Designing a nanobody against ribosomal protein L33

An arginine stands out among the leucine, isoleucine and phenylalanine side chains on the strands of our target, ribosomal protein L33 from Selaginella moellendorffii. The binder is a 120-residue nanobody. Every structure and binding effect here comes from computer prediction, with nothing measured.

Target sequence: MAKGGKSKTGRVLIRLISTADTGFFFVSTKNPRNSPQKLELVKFDPRAGKRVPFREATINKPKSNKK

Starting nanobody: QVQLVETGGGLVQAGGSLRLSCAASGNISSIAIMGWFRQAPGKQRELVAAIGDNGVTEYADSVKGRFTISRDNTKGSVYLQMNSLKPEDTAVYYCAALVAVGRYEDRSYWGRGTQVTVSS

Predicted structure:
Amino acid sequence: MAKGGKSKTGRVLIRLISTADTGFFFVSTKNPRNSPQKLELVKFDPRAGKRVPFREATINKPKSNKK
Amino acid sequence: QVQLVETGGGLVQAGGSLRLSCAASGNISSIAIMGWFRQAPGKQRELVAAIGDNGVTEYADSVKGRFTISRDNTKGSVYLQMNSLKPEDTAVYYCAALVAVGRYEDRSYWGRGTQVTVSS
Repeated sequence: MAKGGKSKTGRVLIRLISTADTGFFFVSTKNPRNSPQKLELVKFDPRAGKRVPFREATINKPKSNKK
Repeated sequence: QVQLVETGGGLVQAGGSLRLSCAASGNISSIAIMGWFRQAPGKQRELVAAIGDNGVTEYADSVKGRFTISRDNTKGSVYLQMNSLKPEDTAVYYCAALVAVGRYEDRSYWGRGTQVTVSS
């Protein structure tokens, strides 16, 4: 079933995760049709006390049935 | 596995208020972000508000000052208080959740949506 409404043309939630491994992340969105590549950008991580790269978490599909 | 159920939609006069609720069930301990999107007929789905388990929030510019998102991590619930409603807020509102399944791996869940109609 298509999820509520026209999901393939809409924005989705993403996590932007600190590569300093502090557990900190920012809340963001993207339109995956317009931006298929994963975002990477430098932002301030307050837990690390410095600017570090942040990386978009991958949205995983449900596991396939094992064969 | 997480199921999301929205309640609280309906018809309201312009200038009025509604409160949307979304209850998550299943393995709610790993829900990193909960939030609300909306989609009006003929338009793309857009973010309304989202809140992380770390308290970080994000709002669409069009709802800042009028809508407030909040979250009960213990219950796996997210709420949207919508004040000063306008006809342009008319849409189906969808609850969304991101569950962390790995360090850089999430799984996305969506509710069925609830209609909000604001009459002028």

Numbering runs sequentially along each chain, with no antibody scheme. The arginine is target Arg15, and it begins in a salt bridge with binder Asp106 of CDR3. Binder Ile33 of CDR1 lies against target Leu13, Arg15, Phe25 and Val27. Each mutant is made from, and compared with, the working design, meaning the best so far. Edits always refer to the nanobody.

1. With A100R in CDR3, the nanobody is predicted to bind more tightly. Alanine only grazes target Arg15, whereas the new arginine packs against it, and binder Ala32 now meets Arg15 too. Two positive charges sit close together, but arginines can stack, and the added contact may outweigh the repulsion. Arg100 joins the working design.

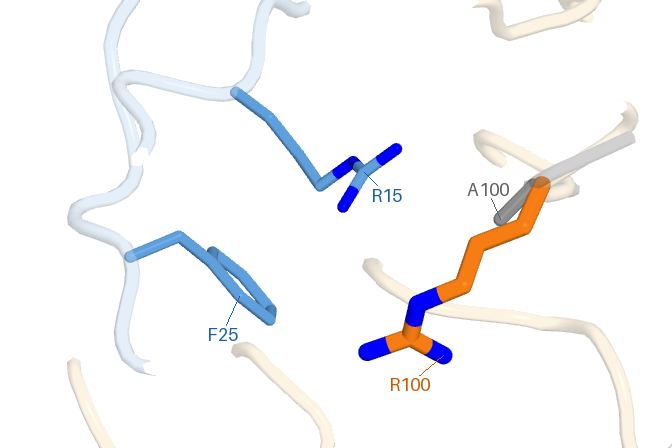
A100R beside target Arg15 and Phe25, with the old binder laid onto the new pose; close-ups show old side chains gray, new ones orange and target residues blue. Here and below, any dashes link polar atoms that lie close in one sampled model; the text follows the consensus of the predictions, so the two can differ.

2. V56Q in CDR2 leaves predicted binding about the same. Valine rests on target Phe24 and Phe26; the longer, polar glutamine keeps only Phe24, while binder Leu98 picks up Arg15. The position apparently does not require a hydrophobic side chain. The working design is unchanged.

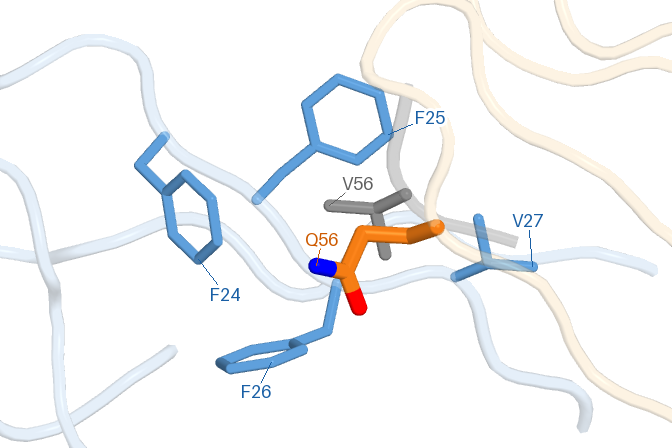
V56Q with target Phe24, Phe25, Phe26 and Val27.

3. L98A, Y104S and D106Y together, all in CDR3, make predicted binding much weaker. Beforehand, binder Leu98 covers target Leu13 and Ile14, Tyr104 covers Ile17, and Asp106 pairs with Arg15. The mutant has no reliable pose, so its contacts are unknown. Losing both hydrophobic bulk and a salt bridge is a plausible cause, but we cannot divide the blame. The edits are dropped.

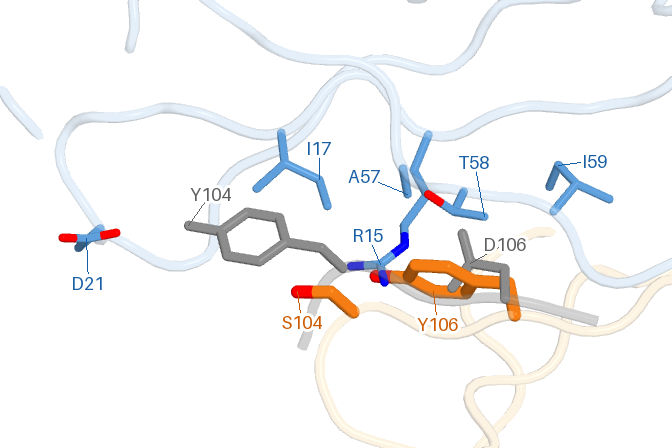
D106Y and Y104S laid onto the earlier design's pose, near target Arg15, Ile17, Asp21 and Ala57 to Ile59.

4. The CDR3 mutant with L98I, R100V and S108Y is predicted to bind much more weakly. Binder Ile98 keeps target Leu13 but loses Ile14, and Val100 hardly reaches Arg15. Where serine only brushed Ile59, Tyr108 packs on Ile59 and Leu13 and hydrogen-bonds to the Leu13 backbone. Elsewhere, binder Leu47 and Ala50 gain Leu13, Ile33 loses it, and framework Phe37 leaves Arg11 and Val12. This mix of gains and losses does not clearly explain so large a drop. Nothing is kept.

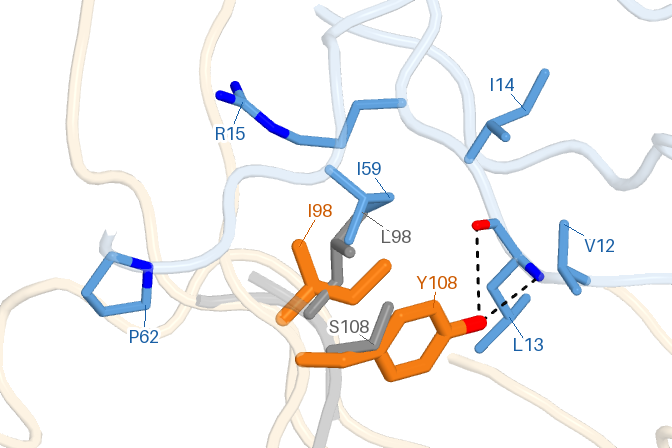
S108Y and L98I with target Val12 to Arg15, Ile59 and Pro62.

5. Predicted binding is much weaker with A32M in CDR1, A50M in CDR2 and D106N in CDR3. In the working design, binder Ala32 touches target Arg15 and Ala50 sits just within reach of Leu13 and Val27. Methionines could crowd these spots, and asparagine lacks the charge that Asp106 offers Arg15. With no dependable pose for the mutant, these remain guesses, and it is set aside.

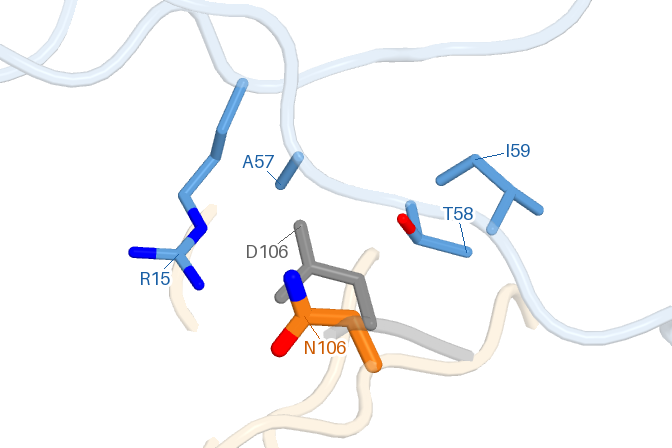
D106N laid onto the earlier design's pose, near target Arg15, Ala57, Thr58 and Ile59.

6. Combining V56Q in CDR2 with L98Y and R107E in CDR3 gives stronger predicted binding. The pose shifts. Binder position 56 trades target Phe24 for Val27 while keeping Phe26, and Tyr98 spans Leu13 and Ile59 where leucine met Leu13 and Ile14. Glu107 packs against Pro62, whereas arginine scarcely touched Asn60. An aromatic ring suits the aliphatic patch, and an acid may suit this lysine-rich end of the target. V56Q was neutral alone, which points toward the CDR3 edits without isolating either. All three are carried forward.

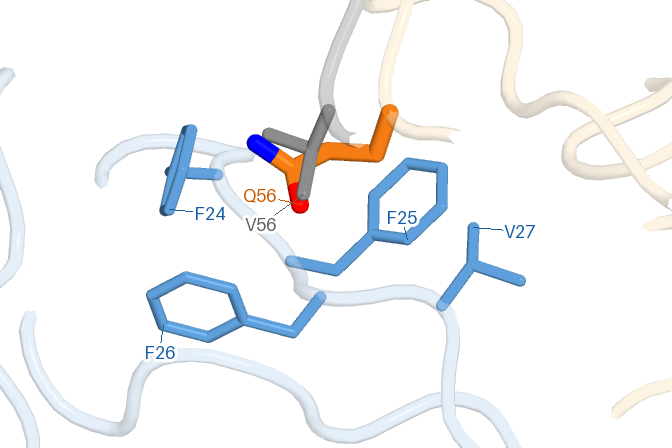
V56Q against target Phe24, Phe25, Phe26 and Val27.

7. I33E in CDR1 is predicted to bind much more weakly. The isoleucine lies against target Arg15, Phe25 and Val27, and no trustworthy pose emerges for glutamate. Although an acid might seem a natural partner for Arg15, the surroundings are largely nonpolar, and burying a charge there is probably costly. Ile33 stays.

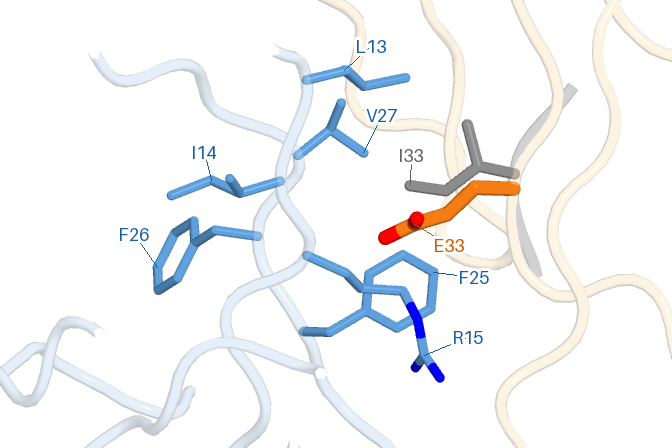
I33E laid onto the earlier design's pose, near target Leu13 to Arg15 and Phe25 to Val27.

8. D53S in CDR2 makes no appreciable difference to predicted binding. Aspartate and serine both merely skim target Phe25, so this side chain seems to have little to do. Binder Ile33 regains Leu13 and Arg100 settles differently against Arg15, to no net effect. The working design keeps Asp53.

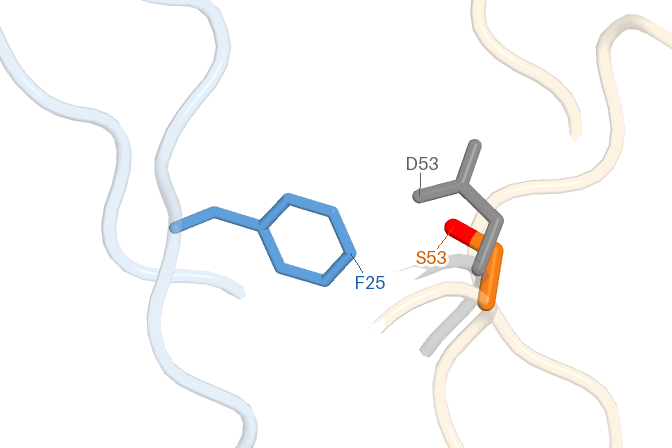
D53S next to target Phe25.

9. With N54A in CDR2 and R100Y and S108A in CDR3, predicted binding is weaker. Binder Asn54 packs on target Phe25 and hydrogen-bonds to its backbone; alanine does neither, and only grazes target Arg47. Tyr100 removes the like-charge pairing but makes little contact with Arg15. Ala108 preserves serine's backbone hydrogen bond with Asn60, as a main-chain bond allows. The lost hold on Phe25 is a likely contributor, though untested alone. The mutant is discarded.

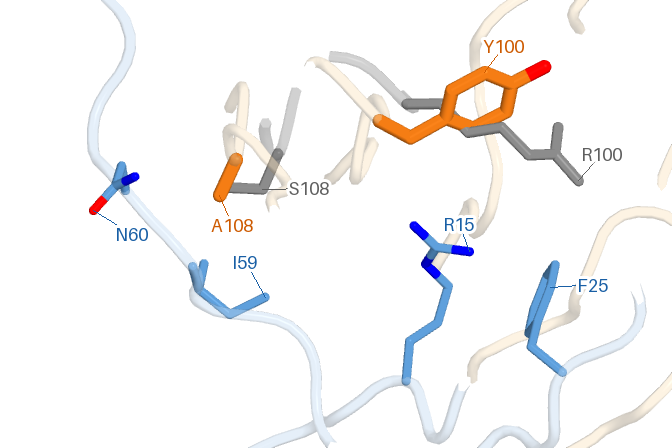
S108A and R100Y with target Arg15, Phe25, Ile59 and Asn60.

10. Predicted binding is essentially unchanged by R103A in CDR3. The arginine forms a salt bridge with target Asp21, while alanine only brushes Ile17. A salt bridge on a loop can be worth little, perhaps because water serves both charges nearly as well. Arg103 remains.

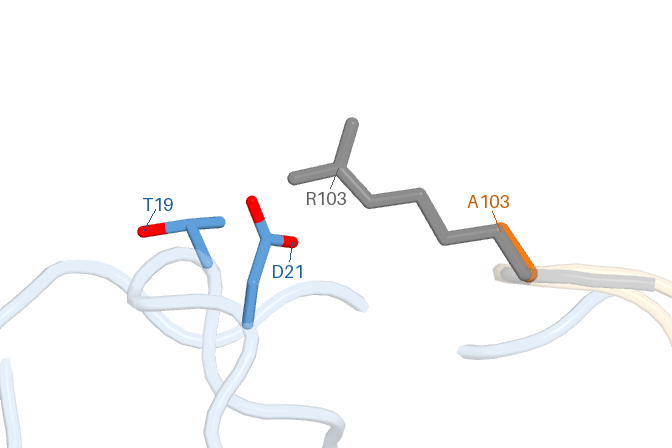
R103A with target Thr19 and Asp21.

11. The mutant carrying A50I and E58Q in CDR2 and R103N in CDR3 is predicted to bind much more weakly. Binder Ile50 adds target Val27 to alanine's contact with Leu13, but Gln58 loses glutamate's packing on Thr29, and Asn103 gives up the Asp21 salt bridge. That bridge was dispensable in mutant 10, so suspicion falls on CDR2, where isoleucine might be too bulky. The contacts do not settle the matter, and the edits are dropped.

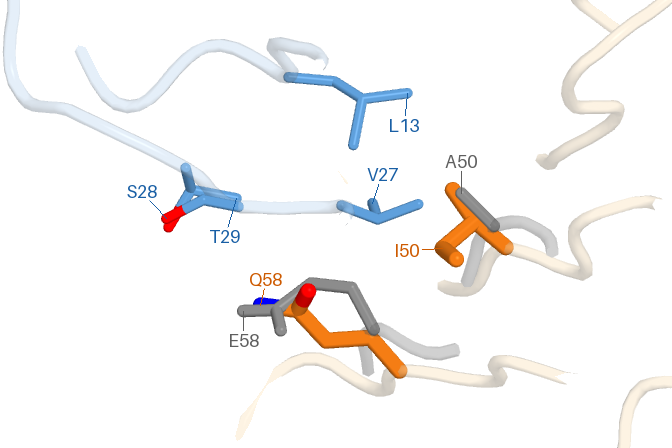
E58Q and A50I with target Leu13, Val27, Ser28 and Thr29.

12. D53S in CDR2, together with Y104F and S108K in CDR3, is predicted to bind more tightly. Binder Phe104 keeps tyrosine's packing on target Ile17 and Arg55 and its backbone bond with Thr58, and adds Thr19. Lys108 retains the backbone bond with Asn60 and, unlike serine, packs on Ile59, presumably through its long aliphatic stem. Binder Arg103 also gains a hydrogen bond to the Thr19 backbone. Ser53 still only skims Phe25 and was neutral alone, so better CDR3 packing is the likelier explanation. All three edits enter the working design.

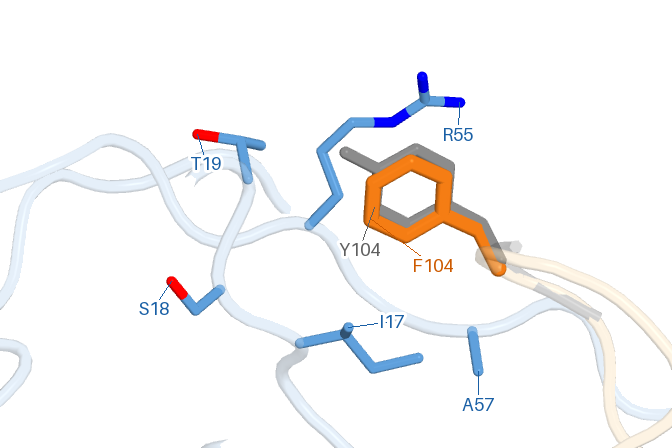
Y104F with target Ile17, Ser18, Thr19, Arg55 and Ala57.

13. N54Q in CDR2, with R100F and F104V in CDR3, makes predicted binding much weaker. The original side chains hold target Phe25, Arg15 and the patch around Ile17, respectively. Glutamine may overreach the backbone bond that asparagine makes, and valine cannot cover as much as a ring. The mutant's placement is too uncertain to check either idea, and it is not kept.

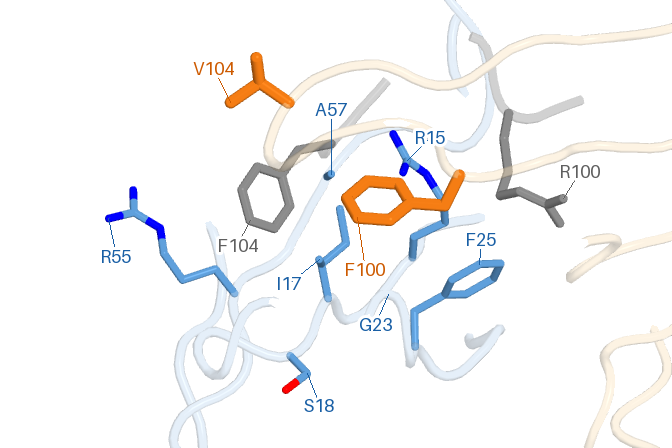
F104V and R100F with target Arg15, Ile17, Ser18, Gly23, Phe25, Arg55 and Ala57.

14. For A50I in CDR2 plus R100S and D106L in CDR3, predicted binding is much weaker. Binder Ala50 normally touches target Leu13, while Arg100 and Asp106 both engage Arg15. Serine is short and leucine uncharged, so Arg15 probably loses both partners, although the prediction offers no credible pose. The working design stands.

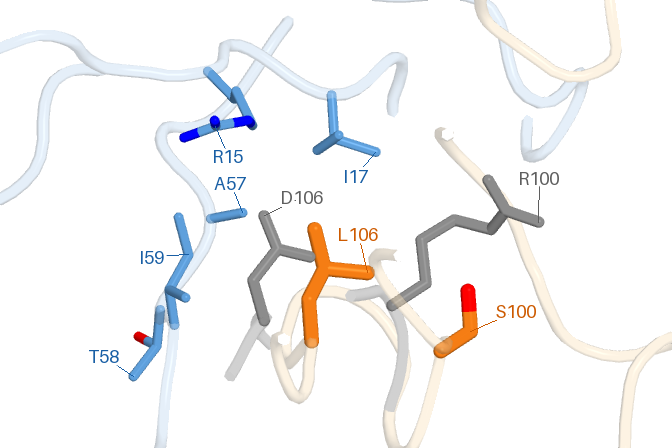
D106L and R100S with target Arg15, Ile17, Ala57, Thr58 and Ile59.

15. With D106S alone in CDR3, the nanobody is predicted to bind more weakly. Serine preserves the backbone bonds with target Thr58 and Asn60, but replaces the Arg15 salt bridge with an ordinary hydrogen bond and loses contact with Ile59. This isolates the value of the aspartate, most likely its charge, and fits the losses in mutants 3, 5 and 14. Asp106 stays.

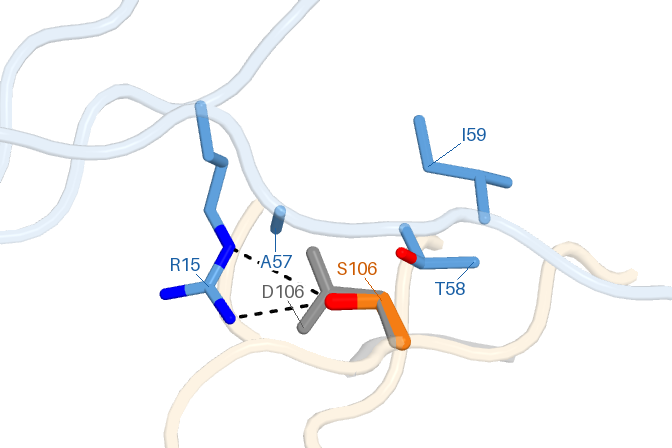
D106S with target Arg15, Ala57, Thr58 and Ile59.

16. E58I in CDR2 leaves predicted binding roughly level. Glutamate lies along target Val27, Ser28 and Thr29, and isoleucine keeps Ser28 and Thr29. The contact seems to need no charge, which also argues against charge loss here as the explanation for mutant 11. Glu58 is retained.

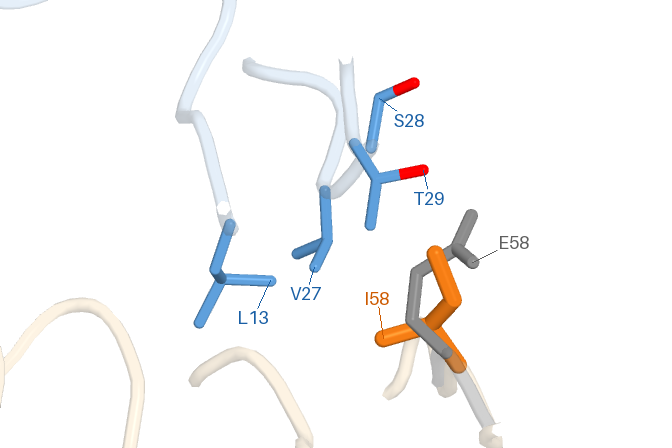
E58I with target Leu13, Val27, Ser28 and Thr29.

17. Predicted binding is much weaker with E107P in CDR3. Glutamate packs on target Pro62 and hydrogen-bonds to the Lys63 backbone; proline makes no consistent contact, and the nanobody adopts a different pose. Proline restricts the main chain and may distort a stretch whose neighbors, binder Asp106 and Lys108, pair with the target backbone. The edit is dropped.

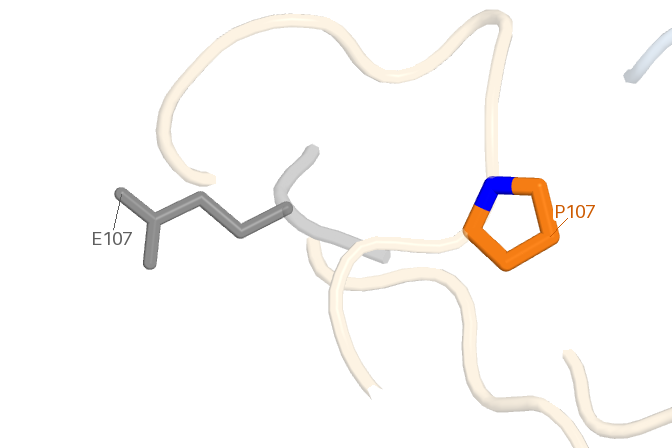
E107P with the old binder laid onto the new pose, where no target residue is close enough to draw.

The best design overall is mutant 12, which carries D53S, V56Q, L98Y, A100R, Y104F, R107E and S108K. It is predicted to bind much more tightly than the starting nanobody, and its modelled interface is confident.

Final nanobody: QVQLVETGGGLVQAGGSLRLSCAASGNISSIAIMGWFRQAPGKQRELVAAIGSNGQTEYADSVKGRFTISRDNTKGSVYLQMNSLKPEDTAVYYCAAYVRVGRFEDEKYWGRGTQVTVSS

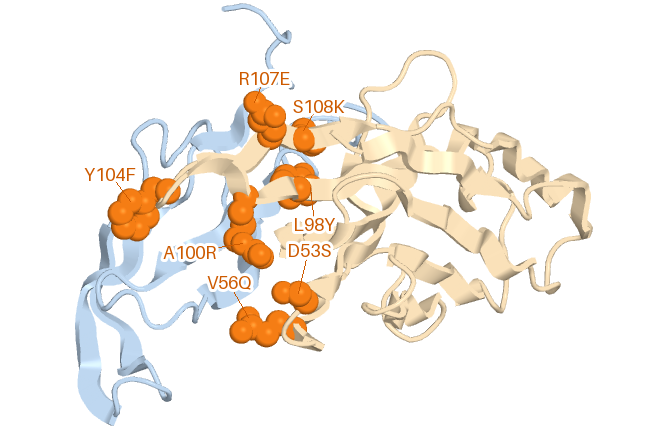
The whole final complex, with the target pale blue, the binder pale orange and side chains that differ from the start as orange spheres.

The predictions favor a binder whose CDR3 runs along target Thr58 to Asn60, making backbone hydrogen bonds from positions 104, 106 and 108. They favor aspartate at 106 to pair with target Arg15, arginine at 100 to pack against it, and a hydrophobic residue at 33 beside Leu13 and Val27.

Support for the other positions comes from combined edits and is less certain. The favored set has aromatic rings at 98, over target Leu13 and Ile59, and at 104, over Ile17. It also has a long side chain at 108 against Ile59, glutamate at 107 by Pro62, asparagine at 54 for the Phe25 backbone, and a small residue at 50. Binder positions 53, 56, 58 and 103 each tolerate the single edit tried.

What the predictions argue against is an acid at 33, loss of the acid at 106, and proline at 107.